The target is the insertion element IS150 protein InsJ-like helix-turn-helix domain-containing protein from Campylobacterales.

Target sequence: MGKIKRLEIDETTSVVIREIIKEDHRYRVRKRANAILYKSQEYSVKEIANLLEVRADTVYEWICKYELEGVESFYDKQGRGRKSILKDSDADRIREQVINSPSVPVANAKVREKLKIFVHDNTLKNYLKKTQIELHKSKESTT

Starting nanobody, numbered sequentially: QVQLQESGGGLVQAGGSLRLSCAASGNSSDTDVIGWYRQAPGKEREFVAAIDRGGITAYADSVKGRFTISRDNAKNTVYLQMNSLKPEDTAVYYCASSQSKYWGQGTQVTVSS

All structures and binding outcomes here are computed predictions, not measurements.

## Trial 1: Positions 96, 97 and 99

The binder's CDR3 takes three substitutions: Ala96 to Val, Ser97 to Ile and Gln99 to Arg. Ala96 and Ser97 graze target Leu68, while Gln99 hydrogen-bonds to the target backbone from Tyr66 to Leu68. Predicted binding is essentially unchanged, and the starting design remains the template. In a shifted pose, Val96 rests against Leu68, but Arg99 loses the hydrogen bonds. New packing may offset that loss.

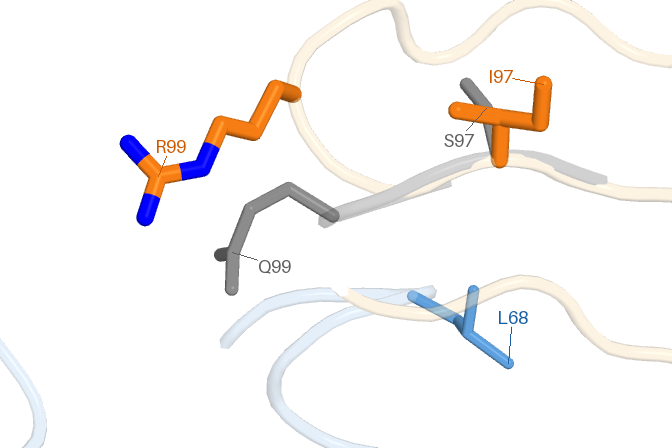
Gln99 to Arg and Ser97 to Ile near target Leu68, with old side chains in gray, new ones in orange and the target in blue. Here and below, any dashes link polar atoms that lie close in one sampled model; the text goes by what most predictions agree on, which may be fewer bonds.

## Trial 2: Position 59

Tyr59 to Arg changes a CDR2 residue that has no lasting contact with the target. The variant is about level by the score, so the template stays. Arg59 finds no partner either, which probably explains why its charge matters little.

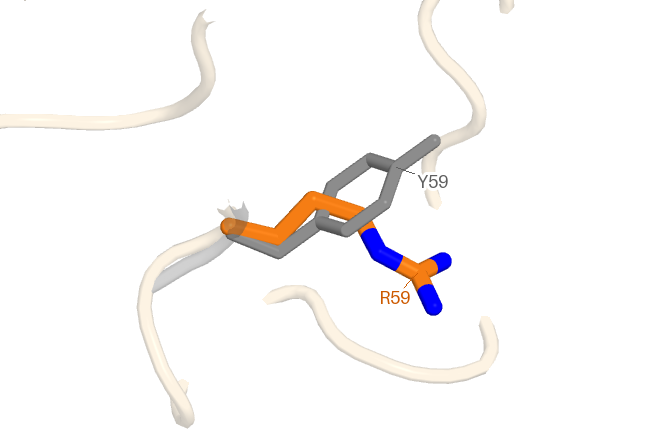
Tyr59 to Arg, with no target residue close enough to show.

## Trial 3: Positions 35, 50 and 98

Gly35 to Leu, Ala50 to Val and Ser98 to Gly alter three small residues that lightly touch target Leu68. The predicted loss is large, and the variant is dropped. It has no reliable binding pose. Extra bulk at binder positions 35 and 50 may crowd Leu68, although no single substitution can be blamed.

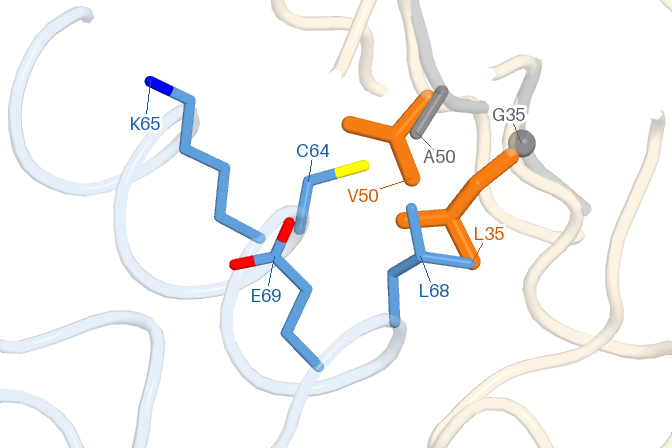
Ala50 to Val and Gly35 to Leu, overlaid on the template pose near target Cys64 and Leu68.

## Trial 4: Positions 98 and 100

Ser98 to Lys accompanies Ser100 to Gly. Ser98 brushes target Glu67 and Leu68, and Ser100 hydrogen-bonds to the Leu68 backbone through both its main chain and its hydroxyl. This variant is a poorer predicted binder and is set aside. Its placement is uncertain; one possibility is that glycine, flexible and lacking the hydroxyl, loosens CDR3.

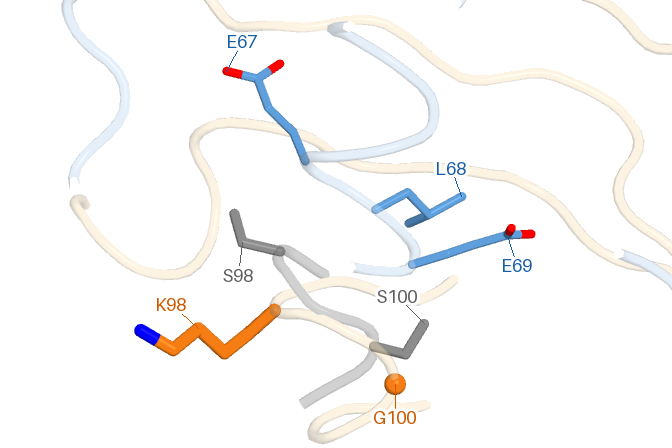
Ser100 to Gly and Ser98 to Lys, overlaid on the template pose near target Glu67, Leu68 and Glu69.

## Trial 5: Positions 35 and 59

Gly35 to Met is paired with Tyr59 to Lys. Gly35 just reaches target Leu68, whereas Tyr59 has no regular partner. Predicted binding is greatly reduced, and neither is kept. No convincing pose emerges. Since position 59 tolerates a positive charge in trial 2, suspicion falls on methionine filling space that Leu68 needs.

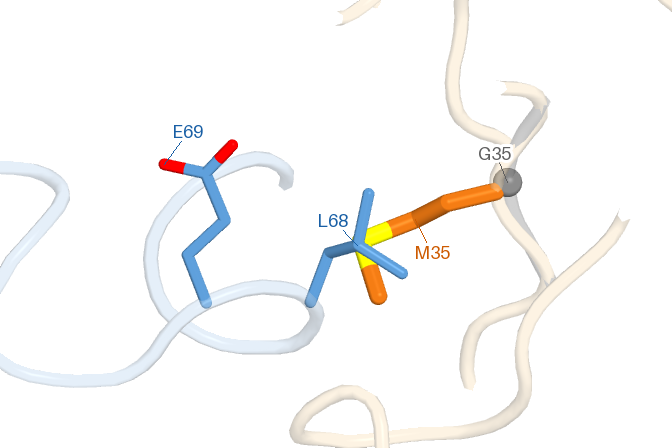
Gly35 to Met, overlaid on the template pose near target Leu68 and Glu69.

## Trial 6: Positions 33, 56 and 99

Val33 to Tyr, Ile56 to Trp and Gln99 to Tyr put an aromatic side chain in each CDR. Val33 lies against target Glu67 and Leu68, Ile56 meets target Tyr60, and Gln99 bonds to the target backbone. The variant is far inferior by the score and is discarded. Without a dependable pose, crowding by the rings cannot be distinguished from loss of the glutamine's hydrogen bonds.

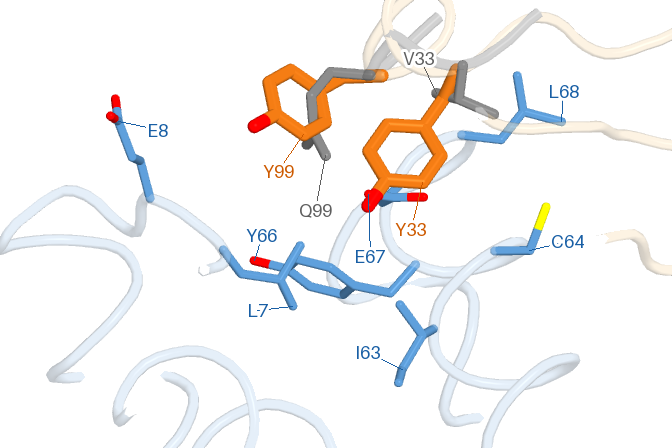
Gln99 to Tyr and Val33 to Tyr, overlaid on the template pose near target Cys64, Tyr66, Glu67 and Leu68.

## Trial 7: Positions 30 and 100

Asp30 to Glu changes a CDR1 residue with no stable contact, and Ser100 to Lys changes one bonded to the backbone of target Leu68. Predicted binding is improved, and this variant becomes the template. Lys100 keeps the main-chain hydrogen bond, lies along target Glu69 and forms a salt bridge with target Glu72. A long, positively tipped side chain suits this acidic patch. Glu30 remains unengaged, so lysine is the likelier contributor, though the two are not tested apart.

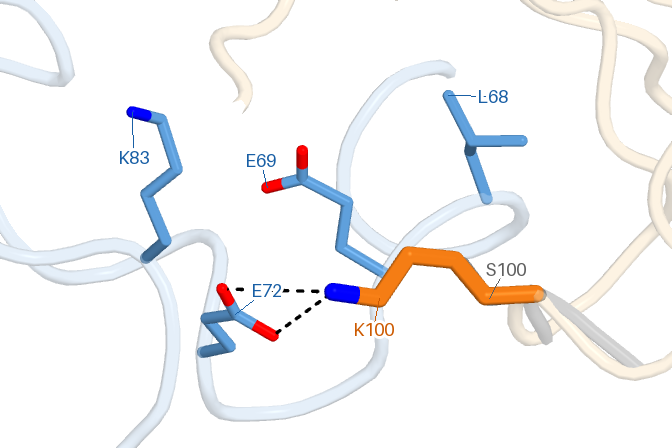
Ser100 to Lys with target Leu68, Glu69, Glu72 and Lys83.

## Trial 8: Position 55

Gly55 to Trp replaces a CDR2 glycine that makes no persistent target contact. The result is a much poorer predicted binder, and glycine stays. The variant cannot be placed with confidence, and lost contacts do not explain why. The loop may need a backbone shape that glycine adopts more easily than tryptophan.

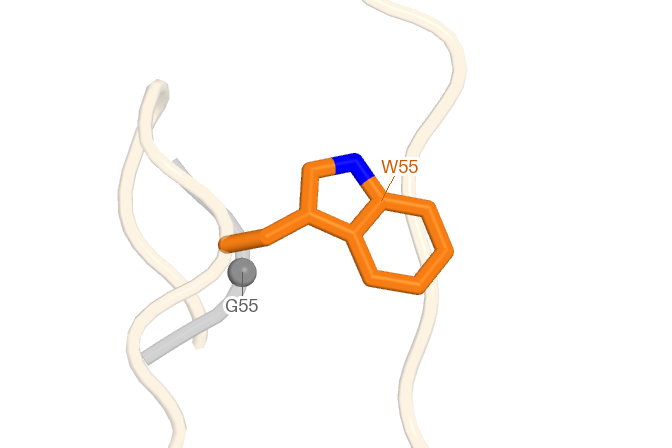
Gly55 to Trp, with no target residue near enough to draw.

## Trial 9: Positions 29, 98 and 99

The substitutions are Ser29 to Phe, Ser98 to Lys and Gln99 to Gly. Ser29 has no steady partner, Ser98 skims the target, and Gln99 bonds to its backbone. A predicted loss follows, leaving the template as it is. Phe29 and Lys98 add no contacts, while Gly99 retains only the main-chain bond to target Leu68. The thinner hydrogen bonding is a plausible cause.

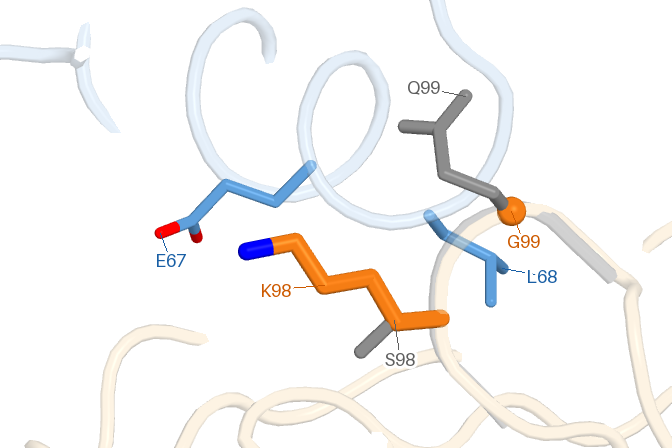
Gln99 to Gly and Ser98 to Lys beside target Glu67 and Leu68.

## Trial 10: Positions 55 and 98

Gly55 to Trp, outside the contact surface, now comes with Ser98 to Tyr, at the fringe of target Glu67 and Leu68. Predicted binding is sharply reduced, and the pair is dropped. The pose is unresolved. Trp55 alone produces a large loss, so this says little about Tyr98.

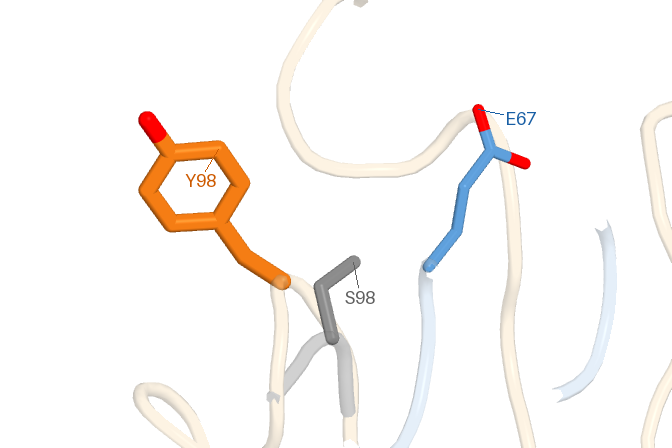
Ser98 to Tyr beside target Glu67.

## Trial 11: Positions 56, 98 and 100

Ile56 to Thr, Ser98 to Lys and Lys100 to Arg alter, respectively, packing against target Tyr60, a marginal contact and the salt bridge to target Glu72. Predicted binding is about the same, and the template is retained. Thr56 still meets Tyr60, Lys98 stays peripheral, and Arg100 reproduces the lysine's interactions. Either long, basic side chain appears to serve at position 100.

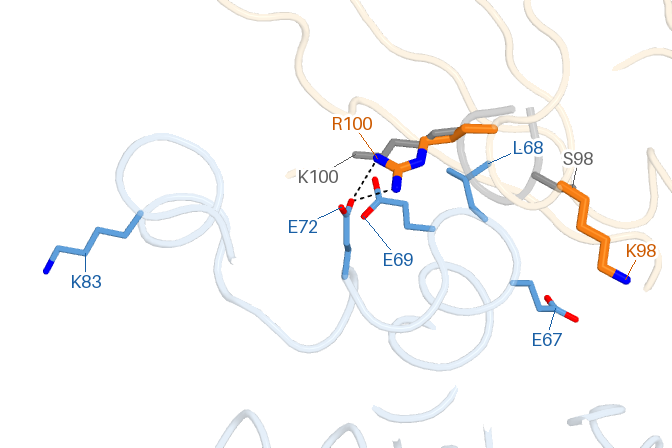
Lys100 to Arg and Ser98 to Lys near target Glu67, Leu68, Glu69 and Glu72.

## Trial 12: Position 99

Gln99 to Asn keeps the amide but removes one methylene from a side chain bonded to the backbone of target Tyr66 and Glu67. By the score the variant is far inferior, so glutamine is kept. No trustworthy pose remains. Hydrogen bonds depend closely on distance and direction, and the shorter amide probably cannot meet the same backbone groups.

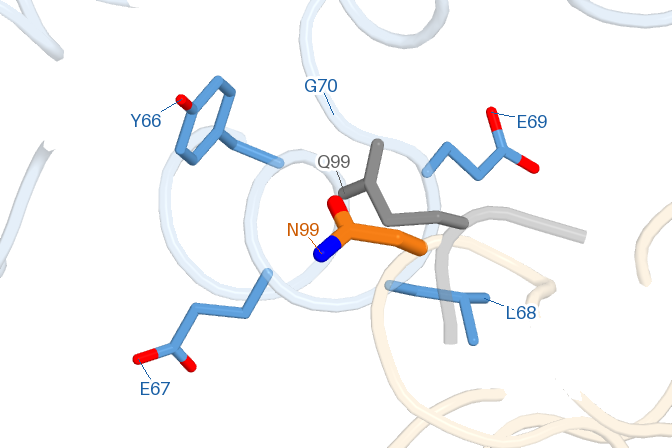
Gln99 to Asn beside the target segment from Tyr66 to Gly70.

## Trial 13: Positions 52 and 97

Asp52 to Pro removes a negative charge near target Glu67, while Ser97 to Asp adds one where serine grazes target Leu68. Predicted binding is reduced, and the template stands. The binder adopts a different pose, with Pro52 against target Val16 and Val71 and Asp97 unengaged. Proline may reshape CDR2, or the new carboxylate may disfavor the original acidic site.

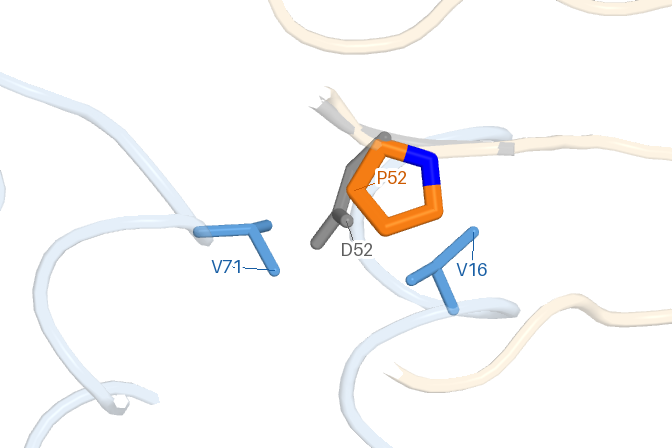
Asp52 to Pro with target Val16 and Val71.

## Trial 14: Positions 51, 57 and 99

Ile51 to Val and Thr57 to Asn change residues in glancing contact with target Cys64, and Gln99 to Val replaces the backbone-binding amide. This is a far poorer predicted binder and is not carried forward. Its position on the target is uncertain. Valine's side chain cannot hydrogen-bond, which fits the sensitivity of position 99, but the CDR2 substitutions may contribute.

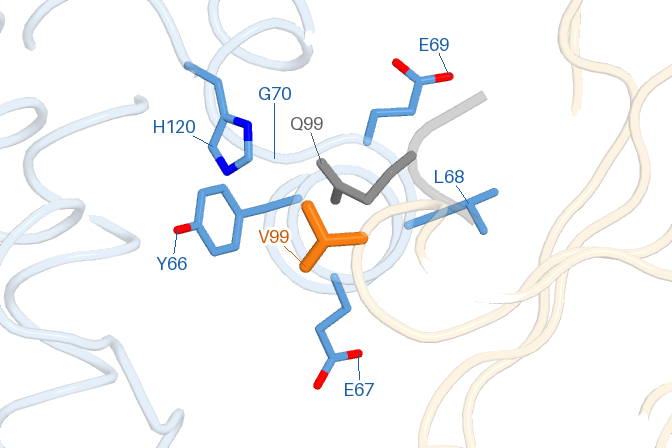
Gln99 to Val near target Tyr66 through Gly70 and His120.

## Trial 15: Position 51

Ile51 to Gln puts a polar side chain where isoleucine only just meets target Cys64. There is no clear predicted gain or loss, so isoleucine stays. Gln51 is equally marginal, although binder Asp52 now leans on target Glu67. Position 51 seems to contribute little directly.

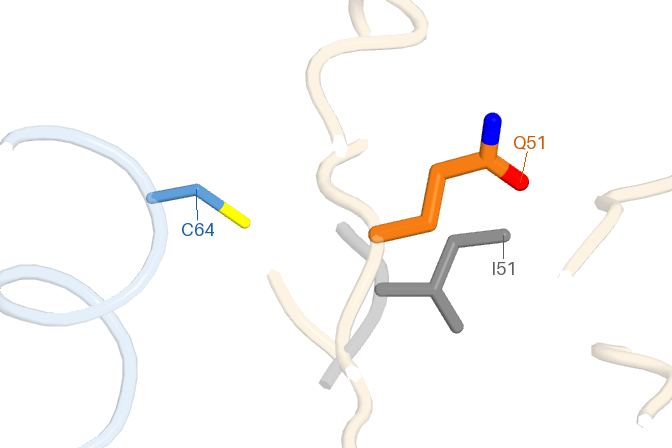
Ile51 to Gln beside target Cys64.

## Trial 16: Position 56

Ile56 to Tyr exchanges the branched side chain lying against target Tyr60 for a ring. The variant is superior by the score and becomes the template. Tyr56 has the same partner, so the gain probably reflects better packing, with a flat aromatic surface covering Tyr60 more fully.

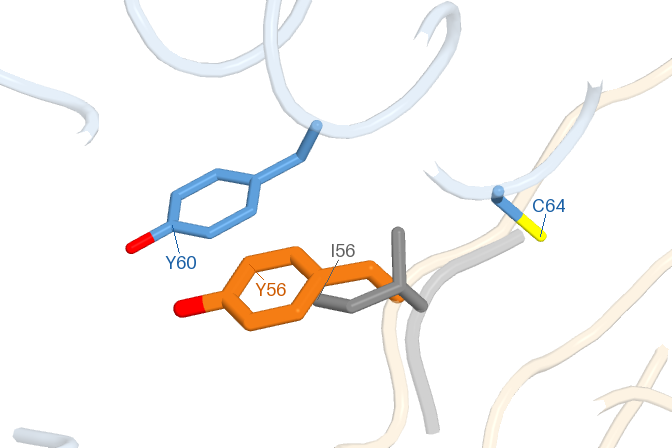
Ile56 to Tyr with target Tyr60 and Cys64.

## Trial 17: Positions 56, 97 and 98

Tyr56 to Trp enlarges the ring against target Tyr60, while Ser97 to Ala and Ser98 to Tyr change residues that skim target Leu68. Together they give a predicted gain, and all enter the template. The pose shifts, and Trp56 spans target Tyr60, Glu61, Cys64 and Lys65, while Ala97 and Tyr98 remain peripheral.

Binder Asp52 moves away from target Glu67 and hydrogen-bonds to Tyr60, and binder Val33 reaches Cys64. In exchange, binder Phe47 loses its packing and binder Asp32 approaches the like-charged Glu67. The broad indole plausibly drives the gain, but its effect is not isolated.

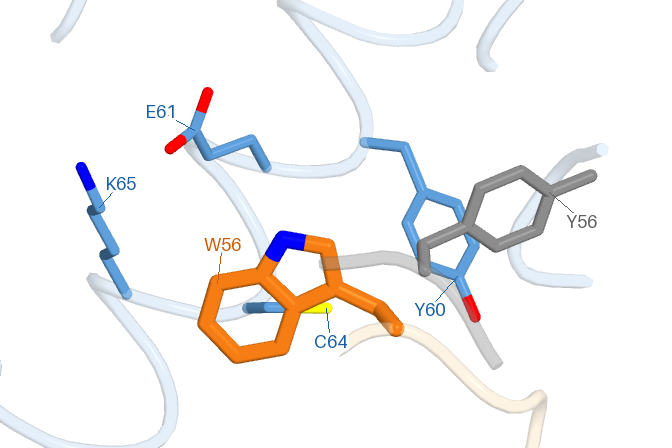
Tyr56 to Trp with target Tyr60, Glu61, Cys64 and Lys65.

## Trial 18: Positions 32, 33 and 35

CDR1 receives Asp32 to Leu, Val33 to Met and Gly35 to Glu. Asp32 forms a salt bridge with target Lys3, Val33 nestles against target Cys64, Glu67 and Leu68, and Gly35 borders Leu68. A large predicted loss leaves the template in place. No reliable pose is found. Leucine cannot keep the salt bridge, and either of the other side chains could crowd Leu68.

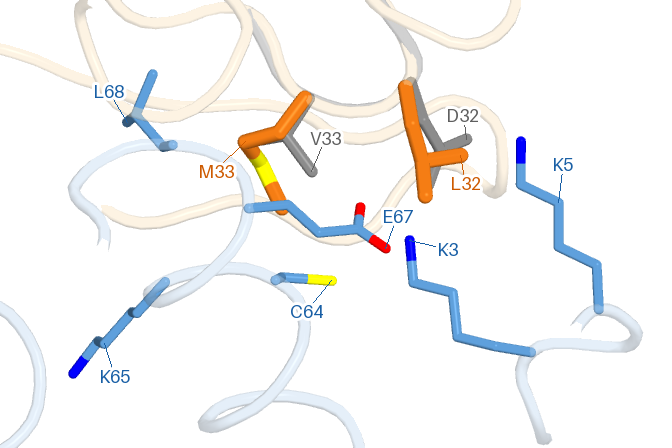
Val33 to Met and Asp32 to Leu, overlaid on the template pose near target Lys3, Cys64, Glu67 and Leu68.

## The resulting design

The best design comes from trial 17. Relative to the start it carries Asp30 to Glu, Ile56 to Trp, Ser97 to Ala, Ser98 to Tyr and Ser100 to Lys. It is a far better predicted binder, with an interface modelled at moderate confidence.

Final sequence: QVQLQESGGGLVQAGGSLRLSCAASGNSSETDVIGWYRQAPGKEREFVAAIDRGGWTAYADSVKGRFTISRDNAKNTVYLQMNSLKPEDTAVYYCAAYQKKYWGQGTQVTVSS

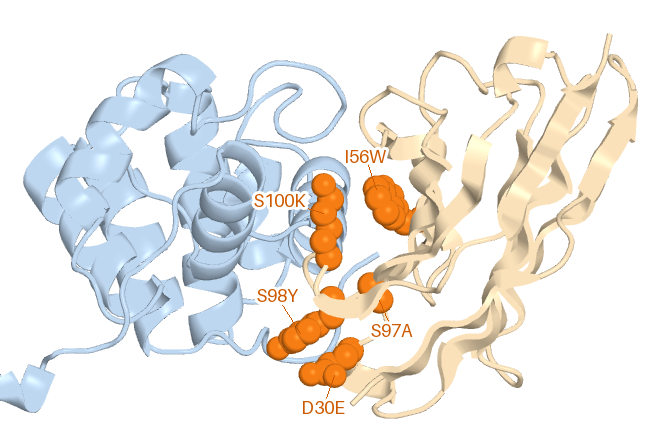
The final complex, with the target in pale blue, the binder in pale orange and side chains that differ from the start as orange spheres.

The predictions favor a binder that follows the target helix from Tyr60 to its acidic end. An aromatic side chain at binder position 56, tryptophan in the best design, covers target Tyr60 and its neighbors, while binder Val33 fits against target Cys64, Glu67 and Leu68. In CDR3, they favor glutamine at 99, main-chain hydrogen bonds to the end of the helix, and a long, basic residue at 100 reaching target Glu72. Binder Asp32 and Asp52 pair with target Lys3, and binder Tyr37 hydrogen-bonds to target Glu69, though none of these three is tested alone.

The predictions disfavor tryptophan at binder position 55 and shortening Gln99 to asparagine. Among variants replacing Gln99, only the one with arginine holds level, in a shifted pose and with other substitutions. Gly35 is probably best left small, since every combination that enlarges it beside target Leu68 brings a large predicted loss.